Q: The target is a plasmid stabilisation system protein from Pasteurellaceae, possibly one domain of it. Its sequence is: MPKSWELSLTARSNVIEILQSVEDYTGHWLSAVSLWEQLQNKLDLIAFMPTIGRRREDGTLETFCRNYRIVYEIHLEKVYIITIIHSRRLYPRPS
The binder is a 94-residue minibinder that starts as: EEEEEEEEKIDPEIKKKLPRLADLLSFIKSSAKEIKKNGNFNKEEKKILSPAFKFAKKLHDYLERRVQKSKNKELNKLAKKAKNILDKIKKILQ

Folding the sequences together gives this model.
């Protein structure tokens, strides 16, 4: 059965900040909309085929959408998205 | 005589993406609701709402400028949706 995906509160914040930053950088909300669409498609793929990610040392999985690292766990009924962060940034990044 | 509703010309790229913009605004709204639903959110969780508010504000301001230059009903609907999101986030931050 296909699984669904769920964003953690942290991942929801990550996405919003990423989309806001893309709009700030480009001056165009269309770029942010396009990125959100691509992220959703990737999350759907992760939910359908969770083993596409690489295992991290802590047991979580990771994969990429464009320049963004998606870190996730496989739960019984859903894929739980822990964080989404630009791949060139240190993770975790202190405030 | 009945006036036929006339939509101003808008950038075709923008028109094509309007349904996706509505979807993005829905995501921002649902994210703010999910944070509030936690019920015990701390200062860090409240900081999550600031980017959501700023993004919704930028979208609302953009849409309002386009509505003033265009009589497009879809743009007006989206501007109202963004305004609704801003008001909801303000209530959450209180």
């Amino acid at each position: 059965m296909p699984k669904s995906w769920e964003l953690s509160l942290t991942a929801r914040s990550n996405v919003i900040e990423i989309l806001q930053s893309v709009e700030d950088y480009t001056g165009h909300w269309l770029s942010a909309v396009s990125l959100w669409e691509q992220l959703q498609n990737k999350l759907d793929l992760i939910a359908f085929m969770p083993t596409i990610g690489r295992r991290r040392e802590d047991g979580t999985l990771e994969t990429f959408c464009r320049n963004y690292r998606i870190v996730y766990e496989i739960h019984l009924e859903k894929v739980y998205i822990i964080t989404i962060i630009h791949s060139r940034r240190l993770y975790p990044r202190p405030s | 005589e009945e006036e036929e509703e006339e939509e101003e010309k808008i950038d075709p790229e923008i028109k094509k993406k309007l349904p996706r913009l509505a979807d993005l605004l829905s995501f921002i709204k649902s994210s703010a609701k999910e944070i509030k639903k936690n019920g015990n959110f701390n200062k860090e969780e409240k900081k999550i709402l600031s980017p959501a508010f700023k993004f919704a504000k930028k979208l609302h301001d953009y849409l309002e400028r386009r509505v003033q230059k265009s009589k497009n009903k879809e743009l007006n609907k989206l501007a109202k949706k963004a305004k609704n999101i801003l008001d909801k986030i303000k209530k959450i931050l209180q």
Where do the two meet?

A: Mostly on target helices. One stretch offers L9, R12, S13, I16, E17, L19, Q20, E23 and D24; another offers W29, L30, V33, W36, E37 and Q40. L7, on a strand, adds to the site. It is a greasy surface edged with charge, largely acidic, with R12 as a basic exception. The binder covers it with helices 1 and 2, while helix 3 makes no listed contact. Nothing here has been measured in a laboratory: the structures and the verdicts on binding are all computed.

Q: The first candidate is P51F. What does P51 do beforehand?

A: P51, on binder helix 2, rests against target E17. With phenylalanine there, the modelled interaction is essentially unchanged, so the starting design remains the current lead. F51 touches target E17 and Q20, but binder K17 loses its contact with target W29. A likely reason is that a nonpolar ring gains little beside a charged and a polar residue.

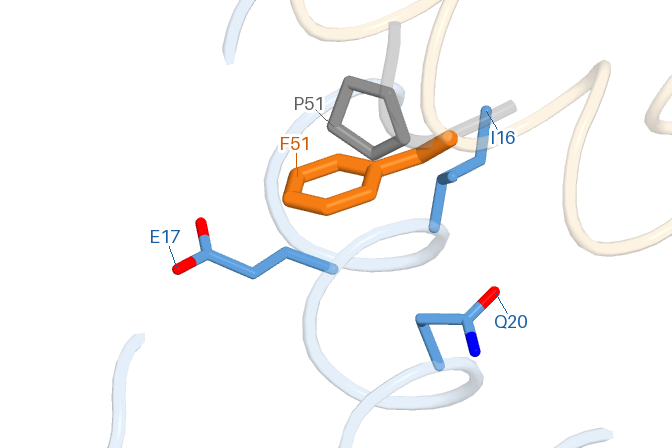
Close-up of P51F, with the old side chain in gray, the new one in orange and target residues I16, E17 and Q20 in blue. Throughout, dashed lines are the polar contacts of just the one model drawn; the text counts only contacts that most of the models share.

Q: Now L21P, in the middle of binder helix 1?

A: L21 sits against target W29 and V33, a nonpolar match. The change makes the modelled interaction much weaker, and the current lead stays. The prediction no longer places P21 reliably against the target. Proline fits poorly inside a helix, so a disturbed helix 1 is the probable cause.

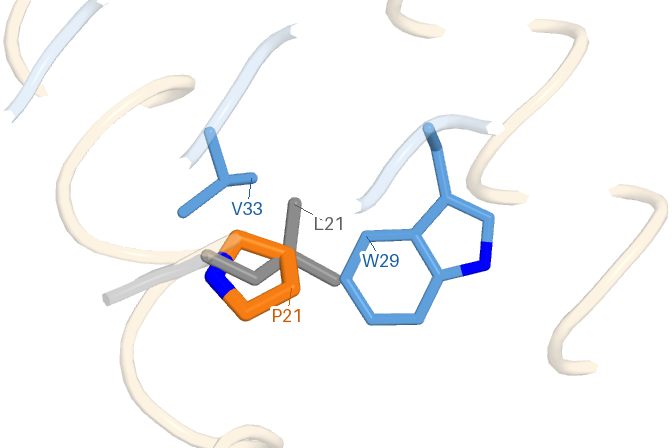
Close-up of L21P, with target residues W29 and V33.

Q: What about L21V/L24G/I48V, which trims three nonpolar side chains at once?

A: In the current lead, L21 touches target W29 and V33, L24 touches V33 and W36, and I48, on helix 2, touches S13. The modelled interaction gets much weaker with the three changes, and none is kept. No reliable placement emerges for any of the new residues. Lost nonpolar surface may be to blame, though the candidate can't show which change matters most.

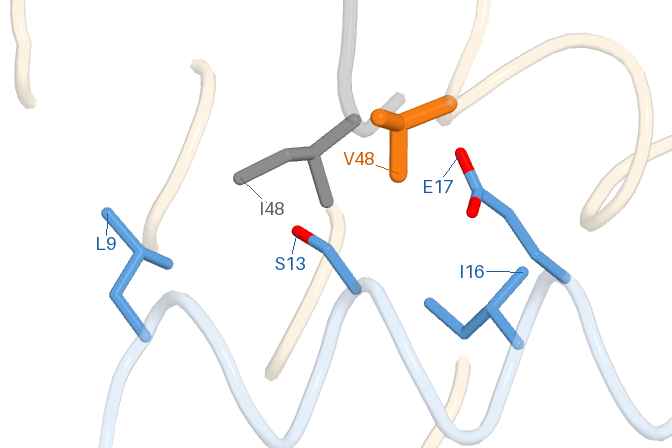
Close-up of I48V, with target residues L9, S13, I16 and E17.

Q: S31T is a single change on helix 1. What is S31 touching?

A: It hydrogen-bonds to target R12. As threonine, the modelled interaction gets stronger, so S31T is carried forward in a new current lead. T31 keeps the hydrogen bond and also packs against target R12 and I16. Threonine's extra methyl group probably helps, since it adds nonpolar surface without giving up the hydroxyl. Elsewhere, binder K58 gains packing on target E23.

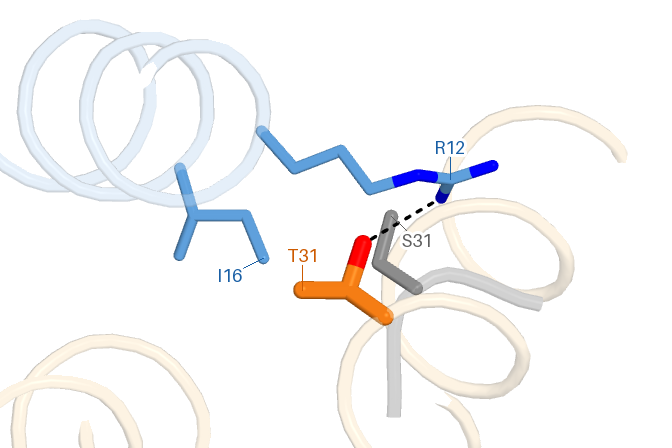
Close-up of S31T, with target residues R12 and I16.

Q: And E74G, out on helix 3?

A: E74 has no steady contact with the target. Even so, the modelled interaction gets weaker, and the current lead keeps its glutamate. G74 touches nothing on the target either. The one listed loss is distant, a hydrogen bond from binder D23 to target W36, and the contacts don't explain how the change would cause it.

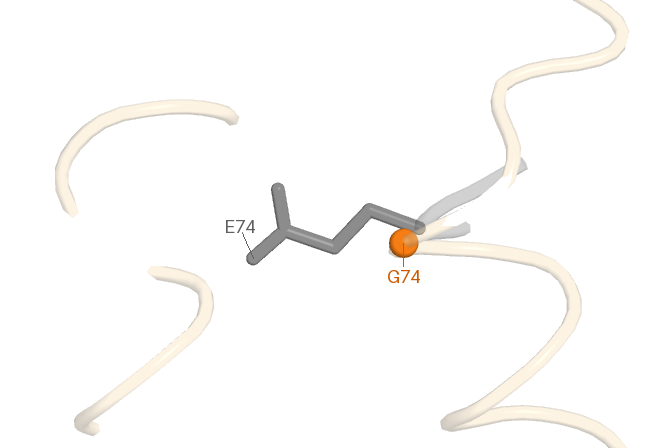
Close-up of E74G, where no target residue is close enough to be drawn.

Q: K17P/R20K/D23G changes three polar positions on helix 1. What do they hold?

A: K17 packs on target W29 and L30 and forms a salt bridge with E37. R20 packs on V33 and E37, also with a salt bridge to E37. D23 hydrogen-bonds to W36 and Q40. With all three replaced, the modelled interaction barely moves, and the current lead stands. P17 only grazes target L30 and G23 only grazes W36, while K20 keeps its salt bridge and its packing on V33. New contacts from binder L24 to W29, and from F55 to I16 and W29, may offset the losses.

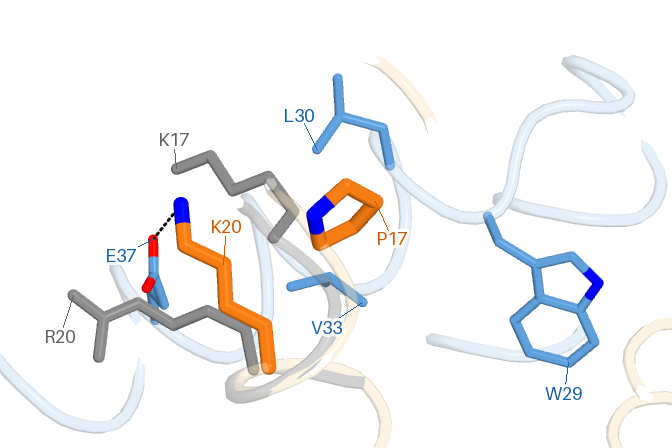
Close-up of R20K and K17P, with target residues W29, L30, V33 and E37.

Q: Next, R20Q/L21H/F55Y, which spans both contact helices?

A: R20 and L21 have the contacts already described. F55, on helix 2, packs on target L19, Q20, E23 and A32. Together the changes leave the modelled interaction much weaker, so none is adopted. Q20 of the binder swaps the salt bridge with target E37 for a hydrogen bond, H21 still touches W29 and V33, and Y55 is left with W29 alone. Losing a positive charge beside E37 could contribute, but the three effects can't be separated.

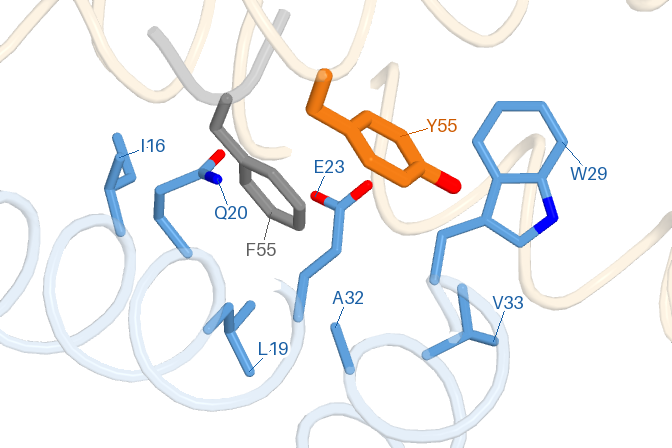
Close-up of F55Y, with target residues I16, L19, Q20, E23, W29, A32 and V33.

Q: Consider L18M/F55Y/K58R.

A: L18 packs on target W29, F55 on L19, Q20, E23 and A32, and K58 forms salt bridges with E23 and D24 while packing on E23. The modelled interaction becomes much weaker, and the current lead is retained. M18 has no steady contact, Y55 gains a hydrogen bond to target E23 but loses A32, and R58 bridges only D24. The lost nonpolar contact at position 18 is one plausible factor among three changes.

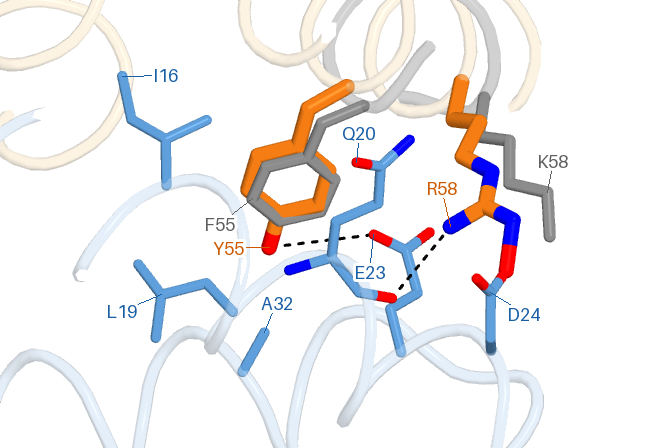
Close-up of F55Y and K58R, with target residues I16, L19, Q20, E23, D24 and A32.

Q: And K58R by itself, on the current lead?

A: K58 starts from those same contacts with target E23 and D24. This time the modelled interaction holds level, and lysine stays in the current lead. R58 keeps the packing on E23 and both salt bridges, as might be expected when one positive charge replaces another. K58R alone therefore doesn't account for the previous candidate's result.

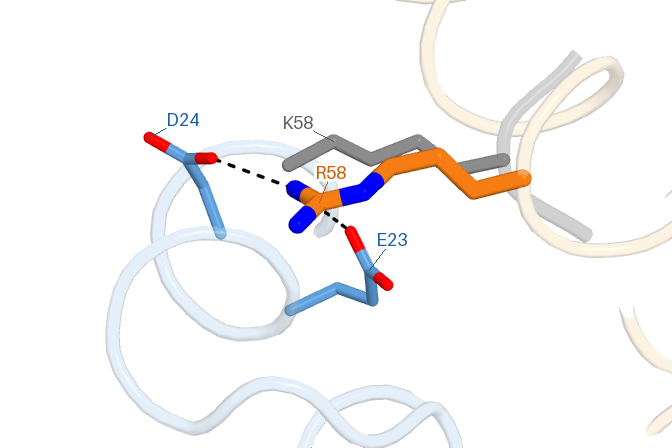
Close-up of K58R, with target residues E23 and D24.

Q: K16R/P51K/E74G returns to two earlier positions. What is there to replace?

A: Only P51 has a steady target contact, with E17; K16 and E74 have none. The modelled interaction gets stronger, and all three changes are carried forward in a new current lead. K51 packs on target E17, forms a salt bridge with it and hydrogen-bonds to S13. A positive charge facing an acidic residue is a sensible reason, but the changes came together, so the gain can't be assigned to K51 for certain. E74G weakened the prediction when tried alone.

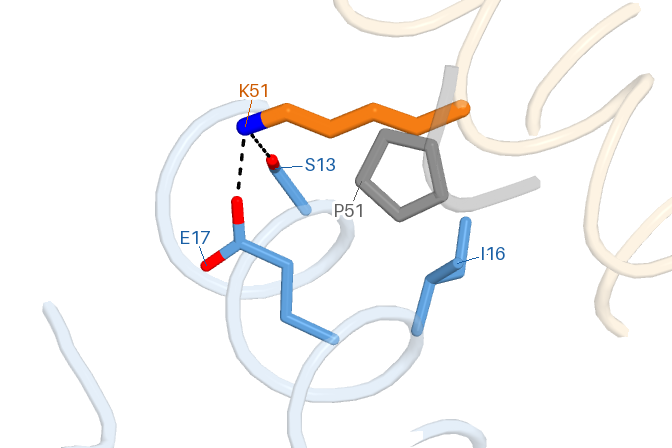
Close-up of P51K, with target residues S13, I16 and E17.

Q: What about F55S, alone?

A: In the current lead, F55 packs on target I16, L19, Q20 and W29. Serine makes the modelled interaction much weaker, so phenylalanine stays. S55 hydrogen-bonds to Q20 and touches E23 and W29, but its contacts with I16 and L19 are gone. A small polar side chain probably can't replace a large aromatic one here.

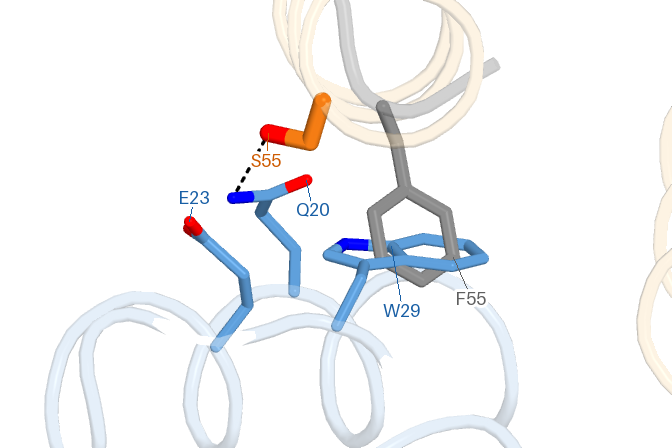
Close-up of F55S, the old binder laid onto the new pose, with target residues Q20, E23 and W29.

Q: Then L24Q/E34P/K54T?

A: L24 packs on target W29 and W36. E34 sits near target E6, a like charge, and K54 merely grazes Q20. The combination gives a much weaker modelled interaction, and the current lead is unchanged. Binder Q24 now hydrogen-bonds to W29 and to the backbone of A32 and packs on V33, P34 has no steady contact, and T54 still just grazes Q20. Binder K58 also loses E23. Proline within helix 1 may be disruptive, though the other changes could share the blame.

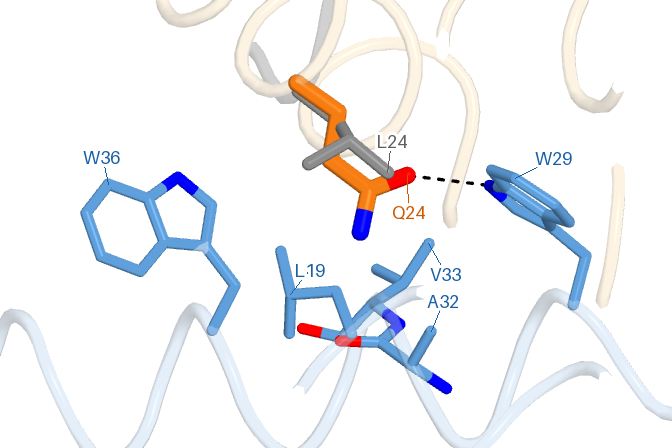
Close-up of L24Q, with target residues L19, W29, A32, V33 and W36.

Q: How does F27V/T31D/Y62F fare?

A: F27 is a busy residue, packing on target L7, R12, V15, I16 and W36. T31 hydrogen-bonds to and packs on R12, and Y62 packs on W29. After the changes the modelled interaction is much weaker, and all three original residues stay. None of the replacements is placed reliably. Valine offers far less surface than phenylalanine, which may matter, but this candidate doesn't isolate it.

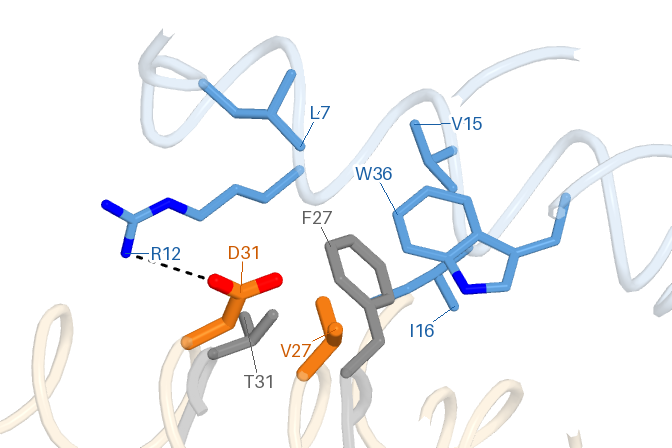
Close-up of F27V and T31D, with target residues L7, R12, V15, I16 and W36.

Q: F27Y/E45K/K51R keeps an aromatic ring at 27. What happens?

A: F27 has the contacts just listed, E45 grazes target L9, and K51 engages S13 and E17. The modelled interaction stays about where it was, and the current lead is not replaced. Y27 keeps every F27 contact and adds a hydrogen bond to the backbone of R12. K45 packs on L9, while R51 keeps its hydrogen bond to S13 and packs on I16 and E17, without the listed salt bridge. Similar size and charge at 27 and 51 may explain the tolerance.

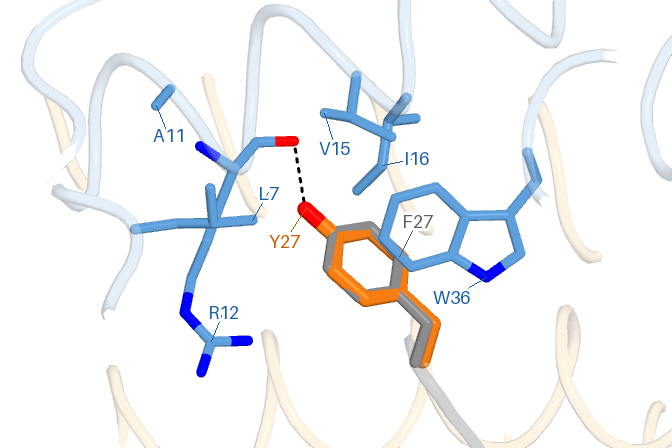
Close-up of F27Y, with target residues L7, A11, R12, V15, I16 and W36.

Q: And F27Y/E45R/A52G?

A: F27 and E45 start as before, and A52, on helix 2, grazes target I16. Here the modelled interaction gets much weaker, and nothing is carried forward. Y27 again keeps its contacts and the hydrogen bond to the backbone of R12, so it is not the obvious culprit. R45 grazes L9, T10 and S13, and G52 still grazes I16. Glycine can loosen a helix, which makes A52G a suspect, but E45R isn't ruled out.

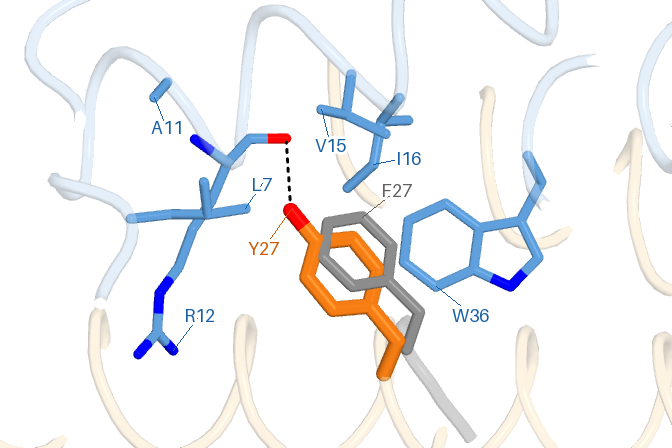
Close-up of F27Y, with target residues L7, A11, R12, V15, I16 and W36.

Q: What does P12K/R20K/N72H change?

A: P12 and N72 have no steady target contact. R20 packs on target V33 and E37 and forms a salt bridge with E37. The modelled interaction gets stronger, and all three changes join the current lead. K20 keeps the packing and trades the listed salt bridge for a hydrogen bond to Q40. Binder D23 regains a hydrogen bond to W36, and I28 packs on I16. The contacts don't settle which change is responsible.

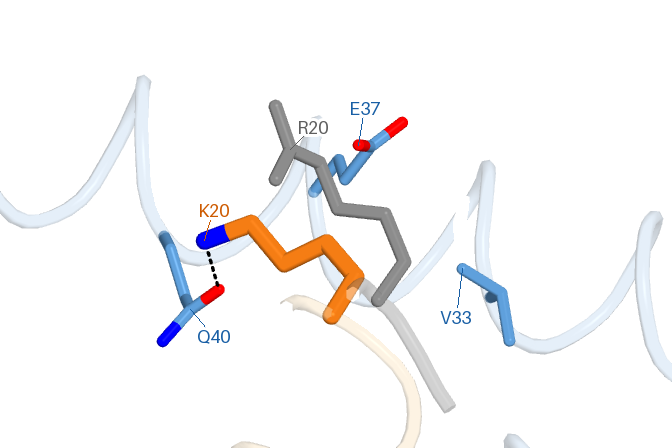
Close-up of R20K, with target residues V33, E37 and Q40.

Q: Which design stands at the end, and what does it contain?

A: The current lead is now the overall best, carrying P12K, K16R, R20K, S31T, P51K, N72H and E74G. Its modelled interaction is much stronger than the starting design's. The sequence is: EEEEEEEEKIDKEIKRKLPKLADLLSFIKSTAKEIKKNGNFNKEEKKILSKAFKFAKKLHDYLERRVQKSKHKGLNKLAKKAKNILDKIKKILQ

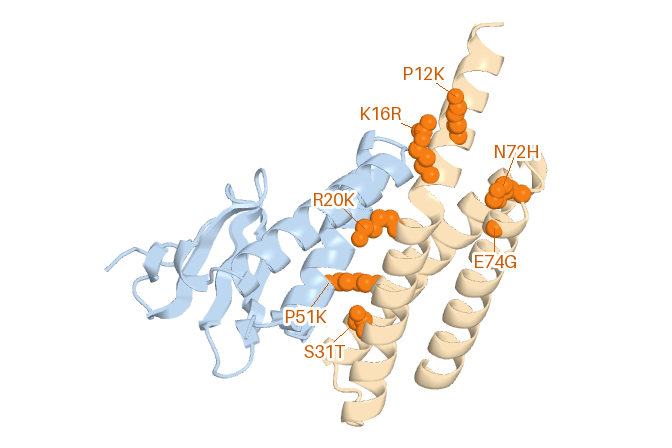
The whole final complex, with the target in pale blue, the binder in pale orange and the side chains that differ from the start as orange spheres.

Q: So what does this target want from a binder?

A: The predictions favor a nonpolar core with charges matched around it. Binder L21, L24, F27 and F55 meet the target's greasy surface, including W29, V33, W36 and I16. F55 has the clearest support, because serine alone is costly; tyrosine there appears only in weaker combinations. At 27, a large aromatic seems suitable, with tyrosine tolerated in one combination.

Near the acidic residues, positive side chains look right: lysine or arginine at 58 for E23 and D24, and probably at 51 for E17. Position 20 accepts lysine in two combinations, near E37 and Q40. K17 also reaches E37, but seems less essential, since a combination that removes it holds level. At 31, threonine suits R12 better than serine does.

Avoid proline at 21. Be wary of shrinking the nonpolar residues or making them polar, and of glycine at 52, though much of that evidence comes from combined changes. Positions away from the interface deserve care too, as E74G alone shows.